Designing a Minibinder for a Bacterial Phosphotyrosine Phosphatase Domain

A leucine on a short helical stretch, followed closely by a pair of acidic loop residues, marks the surface examined here. The target was a bacterial phosphotyrosine protein phosphatase I domain-containing protein, and the binder was a helical miniprotein of 70 residues. Every structure and every judgment about binding below came from computational prediction, and none from measurement.

Target sequence: MTTRTSADSKLLLFVCTGNFYRSRHAEALFNWHAERHGLAARAFSRGLLTSLVADEPTLLSRDTERRLGELGIPLHHTGAAPTQLRKEDLARAHRTIALKRDEHHAMMRQSHPEWADRIEYWTVHDIDFLEPAHALPQIEARVLELVREFGGPA

Starting binder sequence: MSLREILREIAEKYGLTAKELLSIVEEIERIAKAILGEEEFSKIRRPFTNIKAVLLSLAVEEEAEEEARQ

Folding the sequences together gives this model.
Amino acid sequence: MTTRTSADSKLLLFVCTGNFYRSRHAEALFNWHAERHGLAARAFSRGLLTSLVADEPTLLSRDTERRLGELGIPLHHTGAAPTQLRKEDLARAHRTIALKRDEHHAMMRQSHPEWADRIEYWTVHDIDFLEPAHALPQIEARVLELVREFGGPA
Amino acid sequence: MSLREILREIAEKYGLTAKELLSIVEEIERIAKAILGEEEFSKIRRPFTNIKAVLLSLAVEEEAEEEARQ
Repeated sequence: MTTRTSADSKLLLFVCTGNFYRSRHAEALFNWHAERHGLAARAFSRGLLTSLVADEPTLLSRDTERRLGELGIPLHHTGAAPTQLRKEDLARAHRTIALKRDEHHAMMRQSHPEWADRIEYWTVHDIDFLEPAHALPQIEARVLELVREFGGPA
Repeated sequence: MSLREILREIAEKYGLTAKELLSIVEEIERIAKAILGEEEFSKIRRPFTNIKAVLLSLAVEEEAEEEARQ
């Protein structure tokens, strides 16, 4: 299959710290819906500090893998491994979303200061963030809102 | 109360910077891995990773604030 970028297609970038769990979940969910509904958009994801997850025994969180399986979403909708955010990623994305403001804003200011106040930041209820069972559904709800913005049904 | 607020309060209570608290958490994690082994540690790895990510973000913020005062 030949991968092709349309001039009208939008590119969304999801950012978290490790690119192991949250941003991979958002990426997979968005891309599955985009393919399923023929949306003129796709997503990719990156981490602000992938070294934090370098000693993980897997390249994708087992919680993310389990939840995507429950939703029937194939893993090929997200990349093979945690990938470090680069300046070029920010420049080519039409829309960049860091998934947790109180964690990611300071890191963005340090590593990518010209972008830190130009991207979107999501916030989630902080107590729910301690448990994957609560964090992933919040991310899912926000991703489904994006899907609707690009013309998806829900 | 957010995890960030909780960790900031712990650091303040014990007179630690976020960087110092991060170092302590890393040592506790190393000990937990040694005691439990990889299979059992994997069941609790996520809380350690989450705490470390928040402390790294706090340490970055503290460094920026310190530089601004100079």

In the starting model, the binder's third helix supplied most of the interface. Its Arg45 formed salt bridges with target Asp55 and Glu56, and its Arg46 formed one with target Asp63. Further along, binder Thr49 and Lys52 lay against target Leu52, Ala53 met target Thr17, Ser57 hydrogen-bonded to the backbone of target Glu103, and Val60 rested on target Ala106 and Gln110. Outside this helix, binder Ser2, Arg4 and Lys33 reached target Asp126, Asp102 and Asp55, respectively. Each variant was made from the best design then available, called the template, and compared with it.

The first variant carried V60L, and predicted binding was improved. On the binder's third helix, leucine kept valine's contacts with target Ala106 and Gln110 and also reached Met107. The longer hydrocarbon side chain may have covered this helical patch more fully. Binder Ser57 also gained a hydrogen bond to the backbone of target Asp102, and Arg45 settled against target Asp55. This variant became the template.

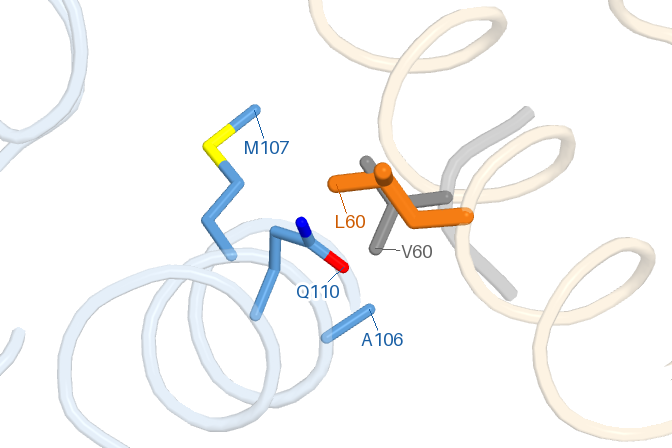
The V60L replacement beside target Ala106, Met107 and Gln110, with the old side chain in gray, the new one in orange and target residues in blue. The close-ups each come from a single predicted structure, whose polar contacts are dashed; only those that persist from model to model count as bonds in the text.

The K52R variant scored below the template. Binder Lys52 had lain against target Leu52, whereas arginine only grazed it, and Arg45 lost its packing against target Asp55. Although both side chains are positive, lysine's flexible methylene chain probably made a better partner for leucine than one ending in a broad guanidinium group. Lysine was kept.

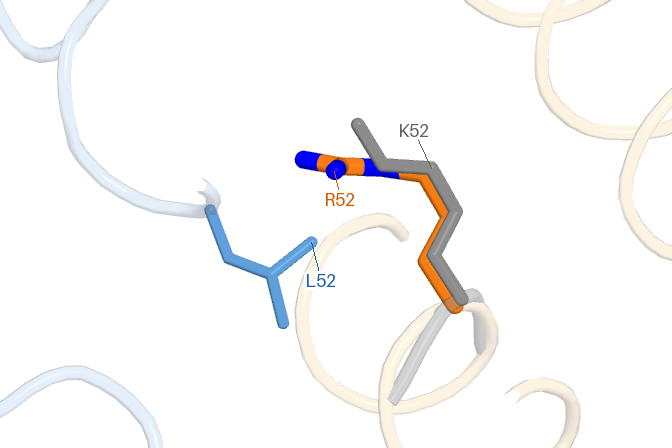
The K52R replacement beside target Leu52.

Together, E38K and A53K were predicted to weaken binding. Binder Glu38 had only brushed target Asp55 and Pro57, and its replacement found no lasting partner. At position 53, where alanine had contacted target Glu103, lysine formed a salt bridge with that residue and touched Thr17, but it also approached the positive target Arg22. Repulsion may have offset the new ion pair, although the two replacements were not tested separately. Neither was retained.

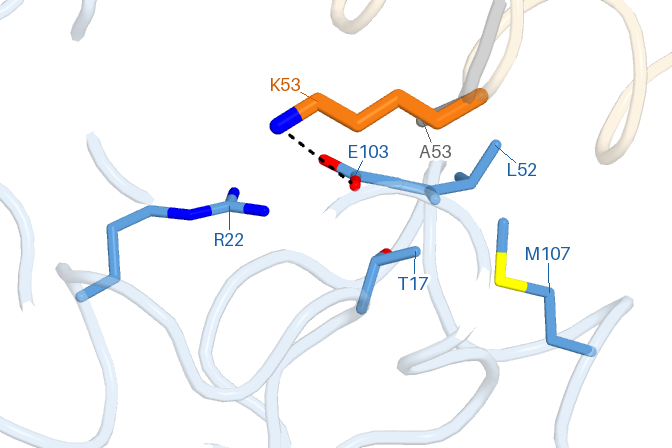
The A53K replacement among target Thr17, Arg22, Leu52, Glu103 and Met107.

With L56H, the design ranked higher. Leucine at this third-helix position had made only glancing contact with target Leu49 and Met107. Histidine packed against target Leu49 and Leu52, and binder Ala53 regained contact with target Thr17. The flat imidazole ring apparently fitted the two leucines better than a branched side chain had, despite being more polar. His56 joined Leu60 in the template.

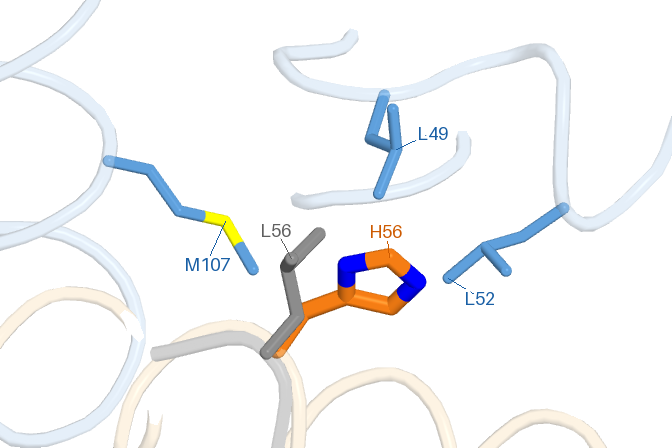
The L56H replacement near target Leu49, Leu52 and Met107.

Predicted binding was reduced by the pair R45K and R46M. Binder Lys45 preserved the salt bridges to target Asp55 and Glu56 but lacked arginine's hydrogen bond to the Asp55 backbone. Met46 lay against target Phe20, Tyr21 and Pro132, giving up the salt bridge to Asp63 and the hydrogen bond to Tyr21. The binder shifted: its Asn50 now bonded to target Tyr21, while its Lys33 and Ser57 lost their links to target Asp55 and Asp102. The added nonpolar contact seemingly failed to repay the lost polar interactions, and both arginines stayed.

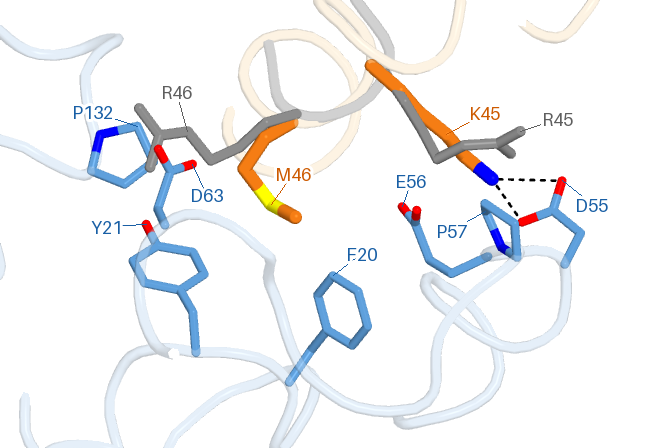
The R45K and R46M replacements with target Phe20, Tyr21, Asp55, Glu56, Asp63 and Pro132.

A variant combining R46E and L60M scored far below the template. No reliable binding arrangement emerged, so the new side chains could not be assigned contacts. Glutamate in place of binder Arg46 would have brought a negative charge toward target Asp63, a plausible source of trouble. A contribution from methionine at position 60 could not be excluded, and the pair was discarded.

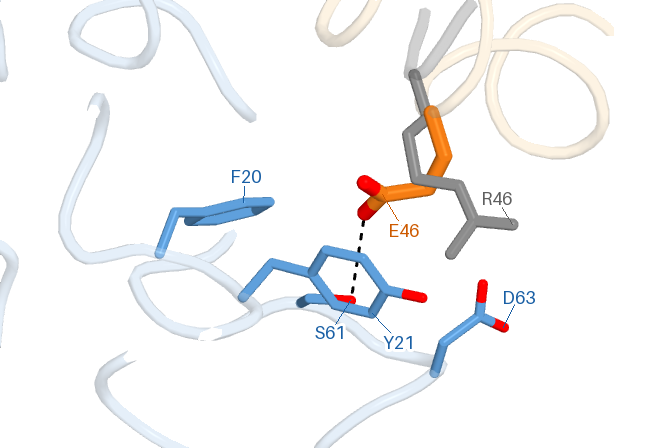
The R46E replacement near target Phe20, Tyr21, Ser61 and Asp63.

The single replacement L60E was predicted to be severely damaging. Glutamate still met target Ala106 and Gln110 but no longer reached Met107. Binder Ser57 traded its hydrogen bond to target Asp102 for contact with Met107, and binder Pro47 and Asn50 picked up target Leu130 and Phe129. The likely cost was that of shielding a carboxylate from water on a patch with no positive partner for it. The template kept its leucine.

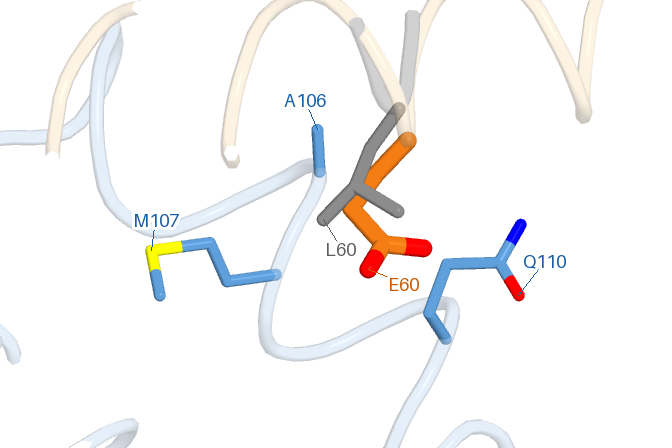
The L60E replacement beside target Ala106, Met107 and Gln110.

S2G left predicted binding essentially unchanged. In the template, this serine in the binder's N-terminal loop no longer had a persistent contact, and glycine merely skimmed target Asp126. The position appeared to contribute little, and the replacement was not adopted.

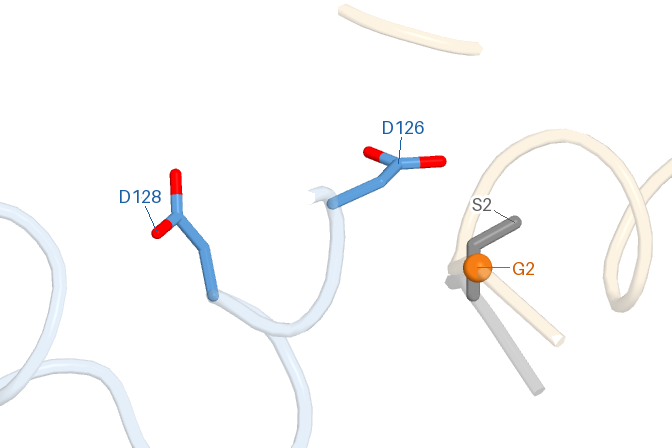
The S2G replacement near target Asp126 and Asp128.

The S57Q variant ranked much lower. Binder Ser57 had sat against target Glu103, hydrogen-bonding to the backbone there and at Asp102. With glutamine, the complex could not be modelled with confidence. A hydroxyl on a short side chain can reach a backbone across a narrow gap, and the longer amide probably did not fit that space. Serine remained.

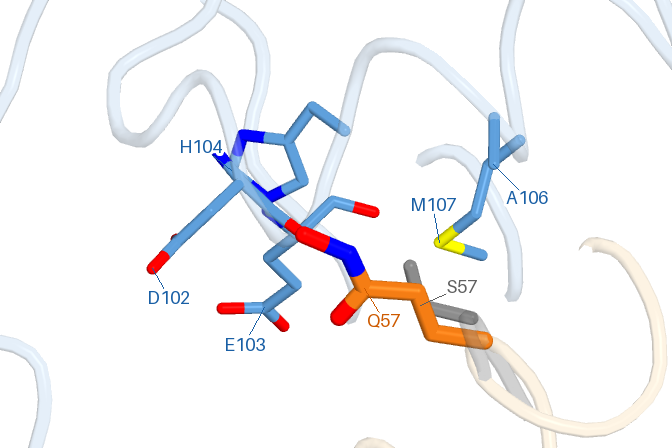
The S57Q replacement beside target Asp102, Glu103, His104, Ala106 and Met107.

P47K and L60A, introduced together, were predicted to be advantageous. Neither proline nor lysine at binder position 47 held a contact with the target. Ala60 retained target Ala106 and Gln110, while Met107 was now met by binder Ser57, and binder Glu63 gained a hydrogen bond to target Gln110. Binder Arg46 lost its packing on target Tyr21, and Ser57 its bond to target Asp102. Alanine may have let the helix settle differently, or removing proline may have steadied the helix itself, but neither could be credited alone. Both passed into the template.

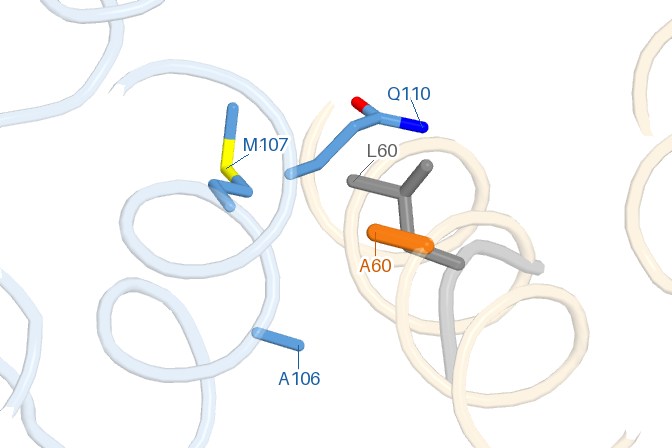
The L60A replacement beside target Ala106, Met107 and Gln110.

The combination of K33Y and H56M was predicted to weaken binding greatly. On the binder's second helix, Lys33 had been in only marginal contact with target Asp55, and tyrosine made no stable contact. Met56 kept target Leu49 but lost Leu52. Binder Arg45 also lost its salt bridge to target Asp55, though Arg46 returned to target Tyr21. A looser hold on Leu52 and Asp55 could explain the decline, whichever replacement was mainly responsible. The template was left as it stood.

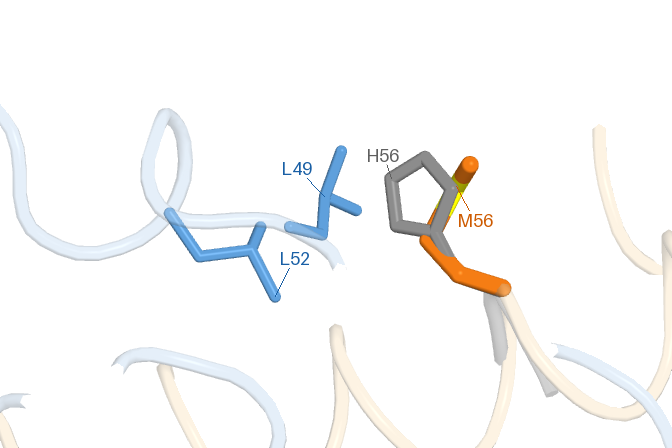
The H56M replacement beside target Leu49 and Leu52.

K33R was predicted to be tolerated, scoring about level with the template. Arginine turned the marginal contact with target Asp55 into a salt bridge, and binder Glu29 no longer sat near that like charge. These apparent gains brought no clear benefit, perhaps because ion pairs at an interface's edge compete with water. The replacement was not carried forward.

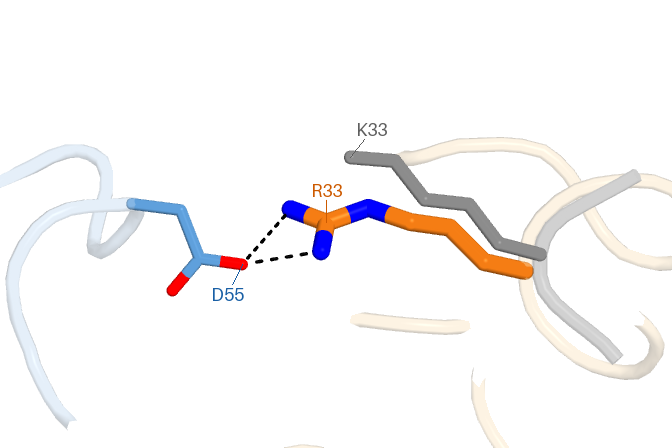
The R45Y-independent K33R replacement beside target Asp55.

With R45Y, predicted binding was sharply reduced. Tyrosine preserved the packing of binder Arg45 against target Glu56 and hydrogen-bonded to the backbone of target Leu52, but the salt bridge to Asp55 disappeared. Even the separation of binder Glu29 from target Asp55 did not compensate. This acidic loop seemed to need a positive partner at position 45, and arginine was retained.

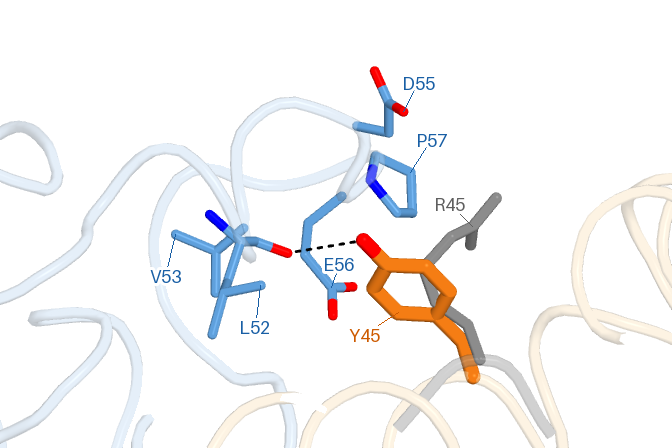
The R45Y replacement with target Leu52, Val53, Asp55, Glu56 and Pro57.

The N50I variant ranked lower than the template. Binder Asn50 had no regular partner, whereas isoleucine pressed against target Asp128, and binder Glu29 again lay clear of target Asp55. Covering a carboxylate with hydrocarbon may have displaced water without supplying a hydrogen bond in return. Asparagine stayed.

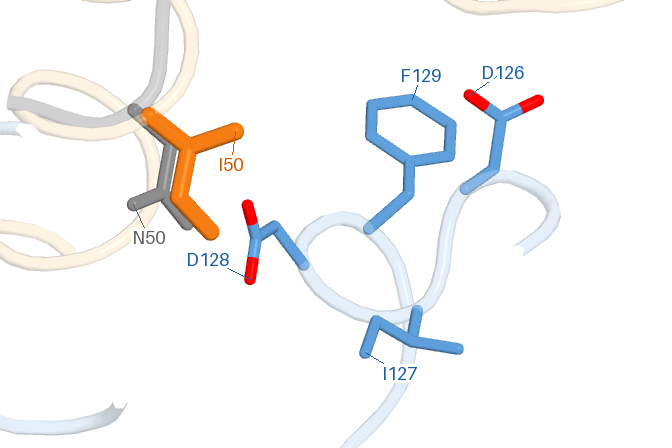
The N50I replacement near target Asp126, Ile127, Asp128 and Phe129.

For E63K, predicted binding was about the same. Binder Glu63, late in the third helix, had hydrogen-bonded to target Gln110, which lysine scarcely touched. That bond therefore seemed dispensable, and the template was not altered.

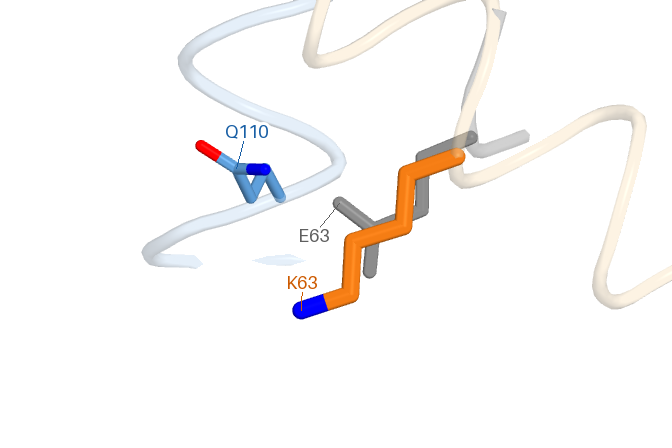
The E63K replacement beside target Gln110.

The A60H variant scored below the template. Histidine added target Met107 to alanine's contacts with Ala106 and Gln110. Binder Ile6 and Arg46 gained packing on target Phe129 and Tyr21, while binder Glu63 lost its bond to target Gln110. Since leucine had also reached Met107, that contact alone could not account for the outcome. Taken with the glutamate result, it suggested that this patch preferred a nonpolar side chain, and alanine was kept.

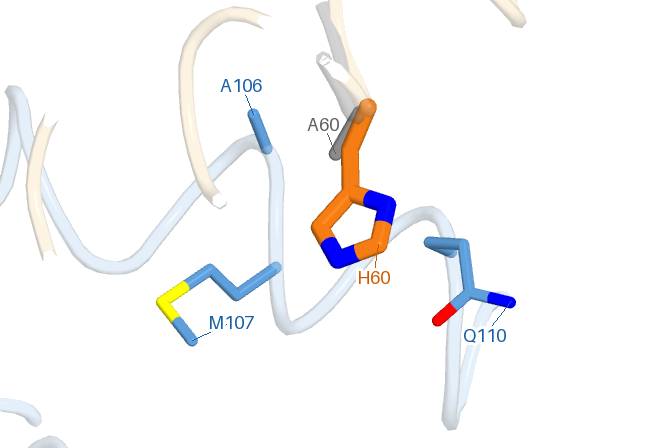
The A60H replacement beside target Ala106, Met107 and Gln110.

The best design overall was thus the template carrying P47K, L56H and V60A relative to the starting binder. It ranked far higher than the start, and its interface was predicted with confidence.

Final binder sequence: MSLREILREIAEKYGLTAKELLSIVEEIERIAKAILGEEEFSKIRRKFTNIKAVLHSLAAEEEAEEEARQ

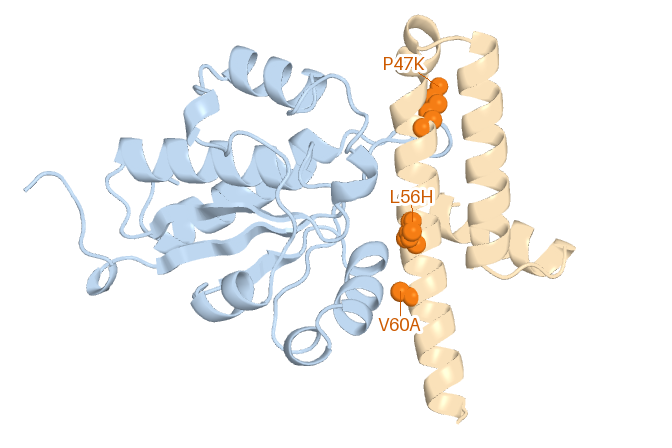
The whole final complex, with the target in pale blue, the binder in pale orange and the side chains that differ from the start as orange spheres.

The predictions favored a binder whose third helix met the target's acidic residues with positive charges and its nonpolar patches with well-fitted side chains. They favored arginine at binder position 45 for target Asp55 and Glu56, and arginine at 46 for target Asp63, although position 46 was never varied alone. Binder Thr49, Lys52 and His56 covered target Leu52, with the histidine also meeting Leu49. Position 57 was best served by a small hydrogen-bonding serine against the target Glu103 backbone, and position 60 by an aliphatic residue against target Ala106 and Gln110, either leucine or, alongside Lys47, alanine. Binder positions 2 and 63 accepted the replacements tried, and position 33 accepted arginine. The predictions argued against removing the charge at 45, enlarging 52 or 57, placing isoleucine at 50 and putting an acidic or bulky polar group at 60, and more tentatively against a positive charge at 53 near target Arg22.